Engineer: A tryptophan on a beta strand, with a helix close by, marks this site on a thioredoxin-dependent peroxiredoxin from Methanomassiliicoccales. The binder is a nanobody, numbered sequentially rather than by an antibody scheme.

The target is: MARFEIGDVAPDFTLPSTNGRDFNLYKELEKGPVMVNFYVGDFGINCYNYLVKFIERYGEMADAGIRLIGVNPDSADSHKKWKERLNAPFDFLFDEDKKVSTEYDAIVGPGHMISGFTNRELYLVGKDKRIRYIWRADVPKTLPDFDEVLEGAKKGLALQF

The starting binder is: EVQLVESGGGLVQPGGSLRLSCAASGFTISEYSMSWVRQAPGKGLEWIGRIRKSGITKYNPSLQSLVTISRDNSKNTLYLQMNSLRAEDTATYYCARQSSYPSYYFAYWGQGTTVTVSS

Backbone model:
């Protein structure tokens, strides 16, 4: 299955969210760019370690006009507790059947120790519905660095004249 | 240091063909994914396609019958062949170098070359 590239149209989706409402990607893009963060699991130590940094510095991402959302197949109850544990200023989407994660090719394939889990991948989608930036781990131990992600995201959005 | 210089733009009649060049310096083009992107007057950017390090190409489905991307590694030059040109293909055409794993974005851009399709 071919992976998404910079410039591809991001597939639309609708998922329920920790704010009690449905999140529809294309409707939310009318408000500005969205960073879709696929992550391995709620309460995982590696997810905690990098998300704490993103949360501490979320103001810089918001100043760049970027909204972050988290996605994985854990339950609504798990996501609600996870958001509270992190004190996250952004929401988490319930992809319980893995449909969205699979469509974005964010499920770890055969031959990896965590095959079937959601990989660590970030997709920045612009208002034009096109993917402007991708961060993608080859192995689950690789964690996104906030400075690297913010720099790449800003450069991906700077293509607007 | 890293530079990309597009050339080959100009005035062409509808139905005509044109080949654009992108001369790269400061890096070896066969070591990176390279893309072509265009912008029509008053419009947003439109990704045309890419050639990977391996030489495998991928195109915007709406353009794939009209364009071909190639490179000449000995000249460190990327090409865009365009055929059956239409007035809507009038745009500034840019080449871009993609960054490397794990953080993907268009890291470097040329200044662009303008193509005008008009009778």
């Amino acid at each position: 299955m071919a992976r998404f590239e910079i410039g591809d149209v991001a597939p639309d989706f609708t998922l329920p969210s920790t704010n009690g409402r449905d999140f529809n990607l294309y409707k939310e893009l009318e408000k500005g760019p969205v960073m879709v963060n696929f992550y391995v699991g709620d309460f995982g130590i590696n997810c905690y370690n990098y998300l704490v940094k993103f949360i501490e510095r979320y103001g810089e991402m918001a100043d760049a006009g970027i909204r972050l959302i988290g996605v994985n197949p854990d339950s609504a109850d798990s996501h609600k507790k996870w958001k509270e544990r992190l004190n996250a200023p952004f929401d988490f989407l319930f992809d319980e059947d893995k449909k969205v994660s699979t469509e974005y090719d964010a499920i770890v394939g055969p031959g990896h120790m965590i095959s079937g889990f959601t990989n660590r991948e970030l997709y920045l989608v612009g208002k034009d519905k096109r993917i402007r930036y991708i961060w993608r781990a080859d192995v689950p131990k690789t964690l996104p660095d906030f400075d690297e992600v913010l720099e790449g995201a800003k450069k991906g959005l700077a293509l607007q004249f | 240091e890293v530079q990309l210089v597009e050339s080959g733009g100009g005035l062409v009649q509808p139905g005509g063909s044109l080949r654009l060049s992108c001369a790269a310096s400061g890096f070896t083009i066969s070591e990176y994914s390279m893309s072509w992107v265009r912008q029509a007057p008053g419009k947003g950017l439109e990704w045309i396609g890419r050639i990977r390090k391996s030489g495998i190409t991928k195109y915007n489905p709406s353009l794939q019958s009209l364009v071909t991307i190639s490179r000449d590694n000995s000249k460190n030059t990327l090409y865009l062949q365009m055929n059956s040109l239409r007035a809507e293909d009038t745009a500034t055409y840019y080449c871009a170098r993609q960054s490397s794993y794990p953080s993907y974005y268009f890291a470097y851009w040329g200044q662009g070359t303008t193509v005008t399709v008009s009778s």

Analyst: All structures and outcomes here come from computation rather than measurement.

Engineer: The binder's Tyr101, in CDR3, rests against target Ala137 and Asp138 and hydrogen-bonds to the latter's backbone. Is Y101S likely to make the binder stickier?

Analyst: Yes, likely stickier, so this becomes the working design. Ser101 gives up the packing but hydrogen-bonds to Asp138. A small polar side chain may suit this acidic loop better than a ring.

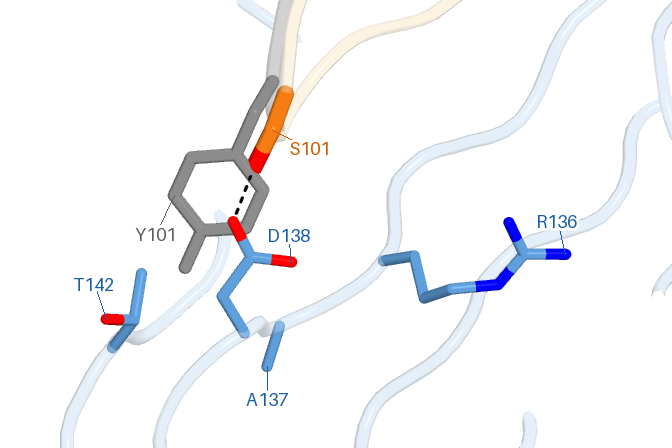
Y101S, with the old side chain gray, the new one orange, and target Arg136, Ala137, Asp138 and Thr142 blue. Only one of the repeated predictions is pictured each time, with dashes for its possible hydrogen bonds; the text counts only contacts that most of the models share.

Engineer: Tyr104 in CDR3 touches target Ile6 and Ile134, pairing backbones with the latter. How does binding shift, if at all, with Y104W?

Analyst: It shifts sharply downward in the prediction, and no reliable pose emerges. The larger indole may not fit beside the paired backbones.

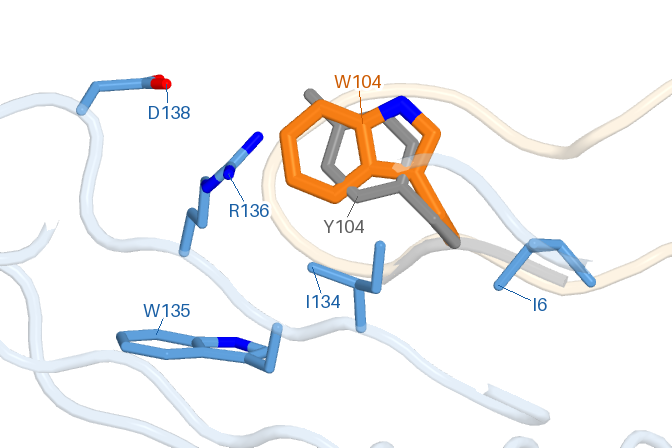
Y104W near target Ile6, Ile134, Trp135 and Arg136.

Engineer: Arg52 in CDR2 lies against target Glu5, forms a salt bridge with it and hydrogen-bonds to the Arg3 backbone. Does R52K enhance affinity?

Analyst: No, predicted affinity is comparable, so arginine stays. Lysine keeps the salt bridge, but the pose moves. Binder Trp47 gains a backbone bond to target Gln160 while other contacts disappear, perhaps an even trade.

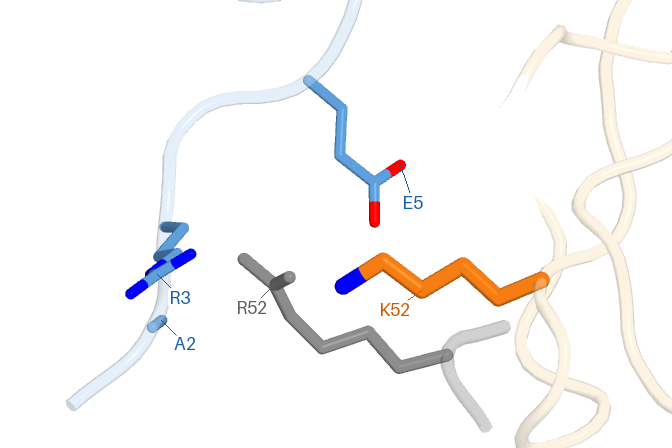
R52K beside target Ala2, Arg3 and Glu5.

Engineer: Consider F106I, in CDR3, where Phe106 touches target Ile6, Leu159 and Phe161. Does it raise, lower or preserve binding?

Analyst: It lowers predicted binding. Isoleucine retains Ile6 and Leu159, but both it and binder Leu45 lose Phe161. Branching next to the backbone may fit this hydrophobic patch poorly.

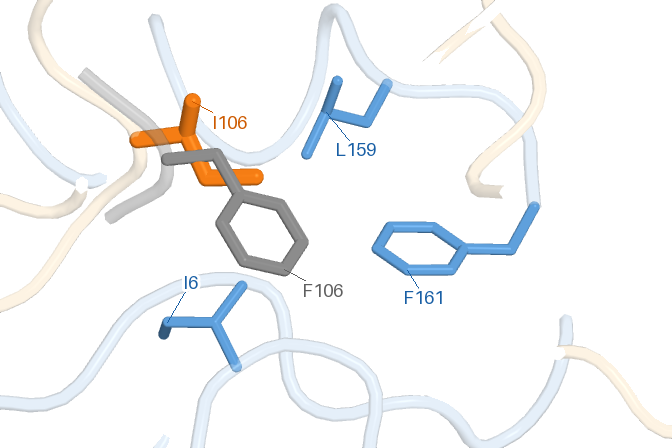
F106I among target Ile6, Leu159 and Phe161.

Engineer: With Phe106 against those same residues, does F106L improve binding, or is it a liability?

Analyst: It improves predicted binding and is carried forward. Leucine touches only Leu159, but binder Val37 now reaches that residue too, while binder Trp47 and Arg50 bond to the backbones of target Gln160 and Ile6, respectively. Since isoleucine is the same size, shape is probably what lets the framework settle against the target.

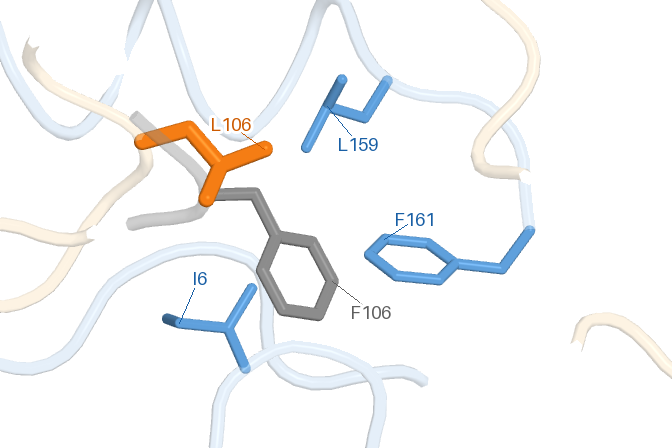
F106L among target Ile6, Leu159 and Phe161.

Engineer: Pro102 in CDR3 sits against target Trp135 and Thr142 and pairs backbones with Arg136. Is P102N likely to be stickier?

Analyst: No, likely less sticky. Asparagine adds hydrogen bonds to Arg136 and Asp138 but loses Thr142, and binder Ser101 loses its bond to Asp138. Proline's rigidity may be worth more than the added bonds.

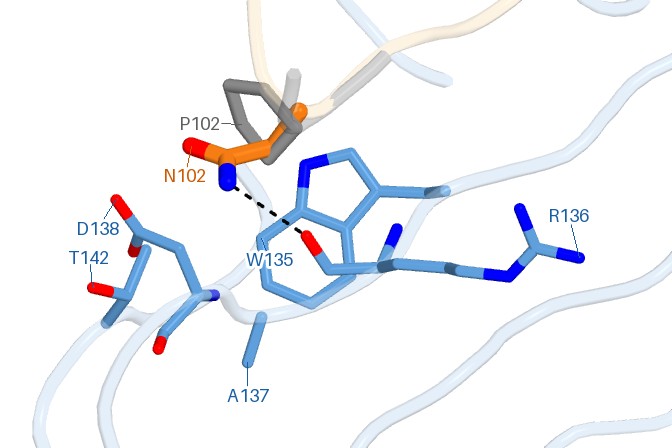
P102N with target Trp135, Arg136, Asp138 and Thr142.

Engineer: In the present working design, Arg52 lies against target Glu5 in a salt bridge. How does binding shift with R52K here?

Analyst: It shifts upward in the prediction, and the mutation is kept. Lys52 only grazes Glu5, and binder Arg50 loses some contact too, so the contacts don't explain the gain. This mutation is neutral before F106L, which suggests that its effect depends on the background.

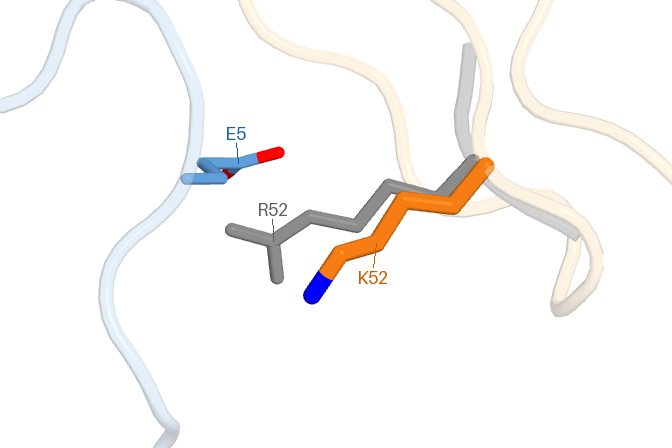
R52K beside target Glu5.

Engineer: Binder Pro102 still meets target Trp135, Thr142 and the Arg136 backbone. Does P102N enhance affinity over this working design?

Analyst: No, predicted affinity is diminished. Asparagine keeps Trp135 and bonds to Arg136, and binder Ser99 and Ser100 gain bonds to target Glu148. However, Thr142 is lost, and binder Leu106 and Trp109 leave target Leu159. The loop may sit differently without proline.

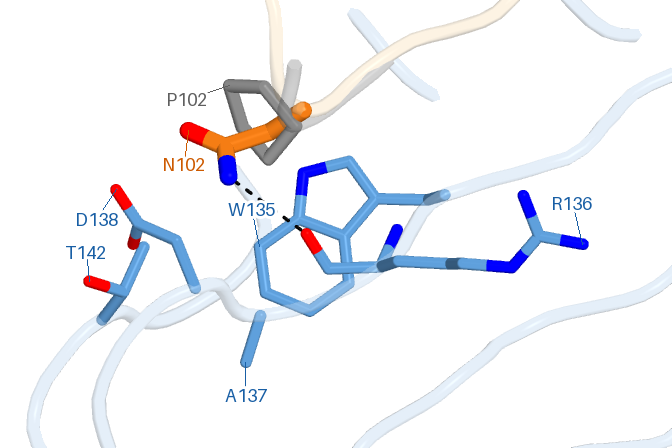
P102N near target Trp135, Arg136 and Thr142.

Engineer: Consider K58R, where Lys58 of CDR2 forms a salt bridge with target Asp8. Does it raise, lower or preserve binding?

Analyst: It lowers computed binding. Arginine keeps the bridge, and binder Arg50 adds another to Asp8, so the contacts offer no clear cause. Conserving charge doesn't guarantee an equivalent residue.

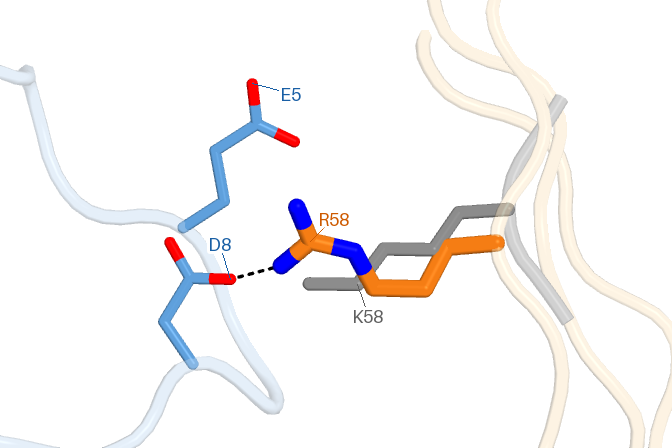
K58R with target Glu5 and Asp8.

Engineer: Binder Leu106 leans on target Leu159. Is L106D an improvement or a liability?

Analyst: It's a severe predicted liability, with no dependable pose. Burying a carboxylate against leucine would probably strip away its water with little compensation.

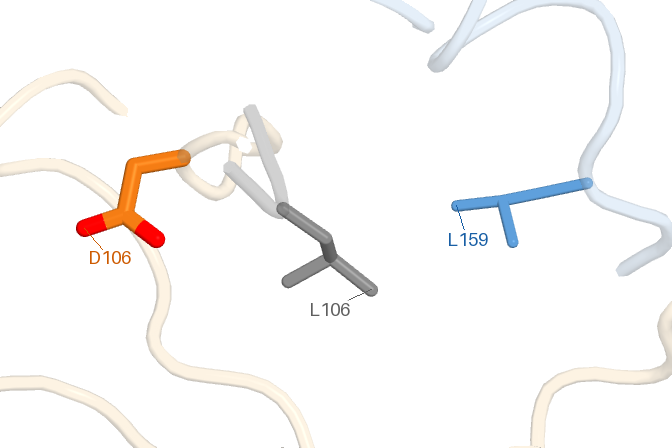
L106D laid onto the earlier design's pose, beside target Leu159.

Engineer: Tyr105 in CDR3 spans target Tyr133 on the strand and Gly152 and Lys155 on the helix. Is Y105S likely to make the binder stickier?

Analyst: No, likely far less sticky. Serine reaches only Tyr133. Glycine leaves room on a helix surface, which a broad ring can presumably fill and serine cannot.

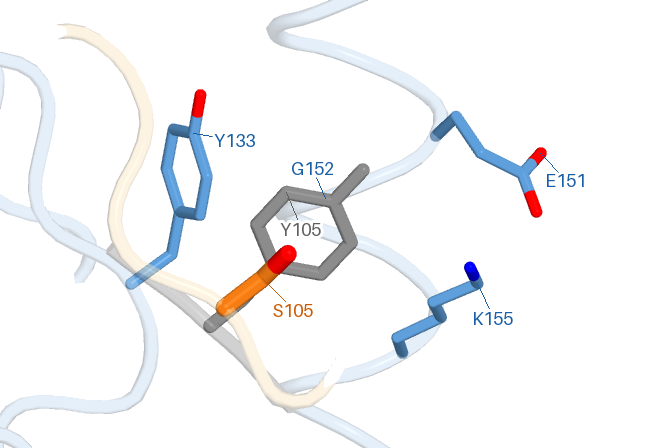
Y105S with target Tyr133, Glu151, Gly152 and Lys155.

Engineer: Ser54 in CDR2 has no lasting contact with the target. How does binding shift, if at all, with S54D?

Analyst: It doesn't shift appreciably in the prediction, and serine stays. Aspartate finds no partner either and probably remains in water. Binder Pro102 loses target Thr142 at no evident cost.

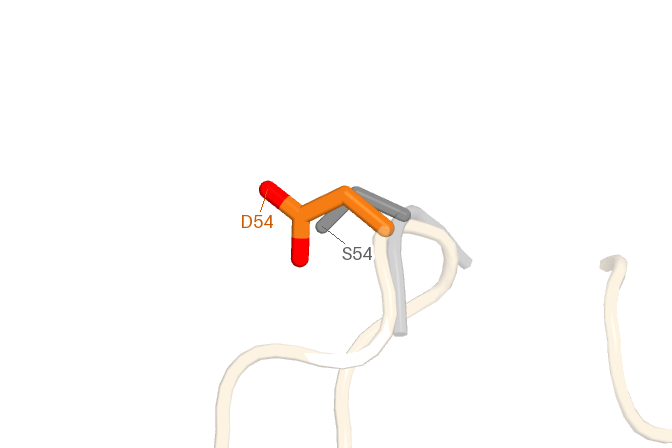
S54D, with no target residue near enough to draw.

Engineer: Binder Tyr104 now meets target Ile134 through packing and a backbone hydrogen bond. Does Y104D enhance affinity?

Analyst: No, predicted affinity is greatly diminished, and the binder can't be placed with confidence. Given the tryptophan result, this spot seems to need both tyrosine's size and its uncharged surface.

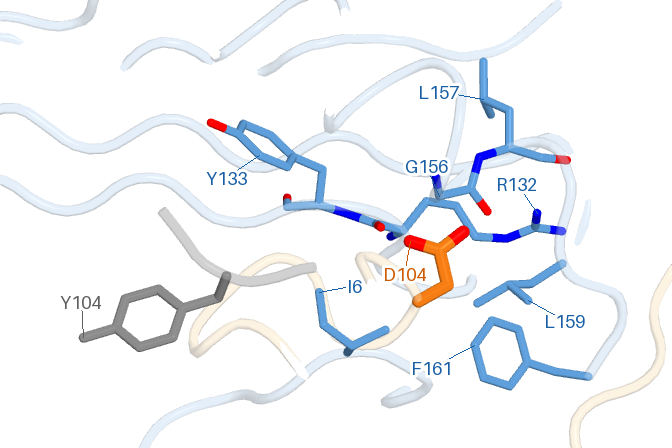
Y104D laid onto the earlier design's pose, near target Ile6, Tyr133, Leu159 and Phe161.

Engineer: Consider S103Y. Ser103 in CDR3 hydrogen-bonds to target Tyr133 and touches both it and Glu148. Does the mutation raise, lower or preserve binding?

Analyst: It preserves predicted binding and isn't adopted. Tyrosine lies against target Trp135 and Glu148 and bonds to the Asp145 backbone, while binder Tyr105 gains Glu148. These gains may offset the lost Tyr133 contact.

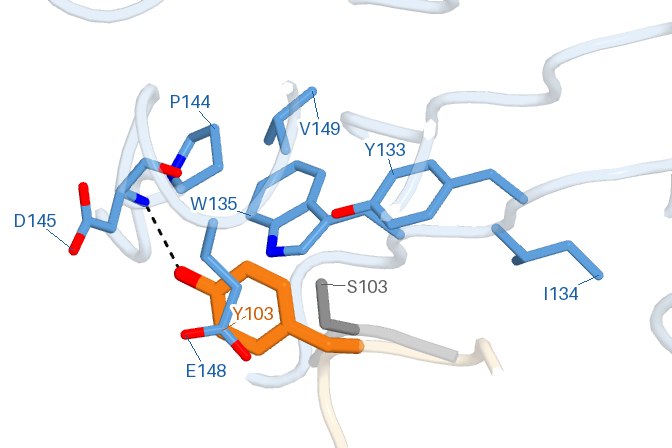
S103Y among target Tyr133, Trp135, Asp145 and Glu148.

Engineer: Ala107 in CDR3 just brushes target Lys155. Does A107Y improve binding, or is it a liability?

Analyst: It's a large predicted liability. Tyrosine makes no stable target contact, and binder Arg50 switches its salt bridge from target Glu5 to Asp8. The bulk may disturb the binder's own loop, though the contacts don't establish that.

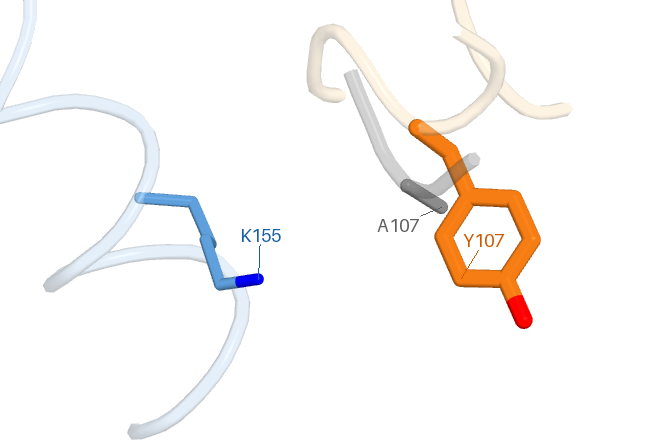
A107Y beside target Lys155.

Engineer: Binder Pro102 rests on target Trp135 and Thr142 and pairs with the Arg136 backbone. Is P102G likely to be stickier?

Analyst: No, likely less sticky. Glycine keeps the backbone bond but loses the packing. As with asparagine, a more flexible loop probably costs more to hold in place.

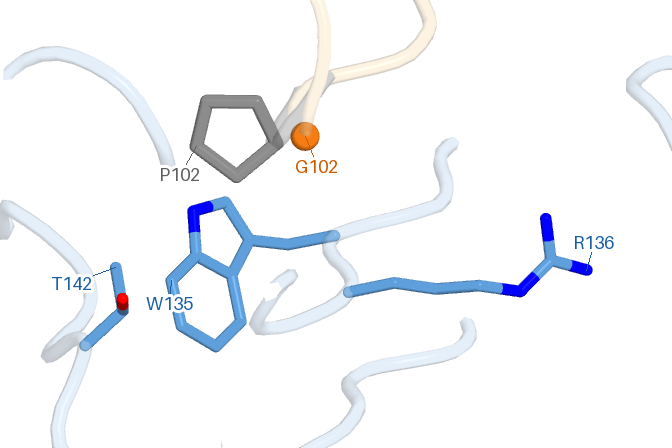
P102G with target Trp135, Arg136 and Thr142.

Engineer: Which design comes out best overall?

Analyst: The one carrying R52K+Y101S+F106L. It ranks far above the start in predicted binding, with a confidently modelled interface.

Its sequence is: EVQLVESGGGLVQPGGSLRLSCAASGFTISEYSMSWVRQAPGKGLEWIGRIKKSGITKYNPSLQSLVTISRDNSKNTLYLQMNSLRAEDTATYYCARQSSSPSYYLAYWGQGTTVTVSS

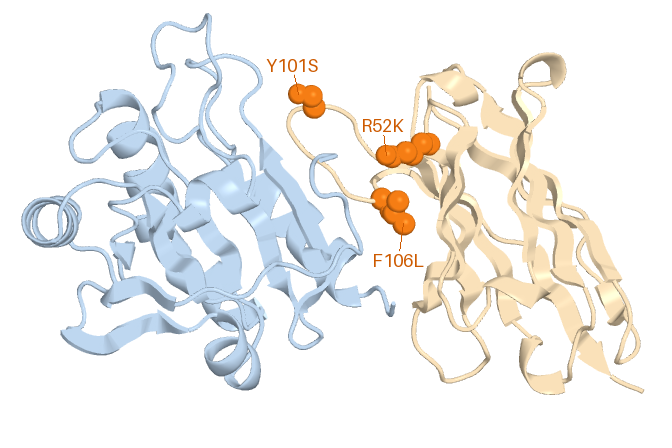
The whole final complex, with the target pale blue, the binder pale orange and side chains that differ from the start as orange spheres.

Engineer: What does this target want from a binder?

Analyst: The predictions favor a CDR3 that pairs backbones with target Ile134 and Arg136, using rigid proline at 102 and tyrosine at 104. They also favor tyrosine at 105 to span strand and helix, and leucine at 106, which joins framework Val37 and Trp109 around target Leu159. Binder Leu45 and Trp47 hold the target's Gln160 backbone, while binder Arg50 and Lys58 meet the target's acidic Glu5 and Asp8.

On the binder, serine is preferred to tyrosine at 101, and lysine to arginine at 58 and, once Leu106 is present, at 52. Position 54 tolerates aspartate and 103 tolerates tyrosine. The predictions weigh against isoleucine at 106 and against asparagine or glycine at 102. They weigh most heavily against aspartate at 104 or 106, extra bulk at 104 or 107, and loss of the ring at 105.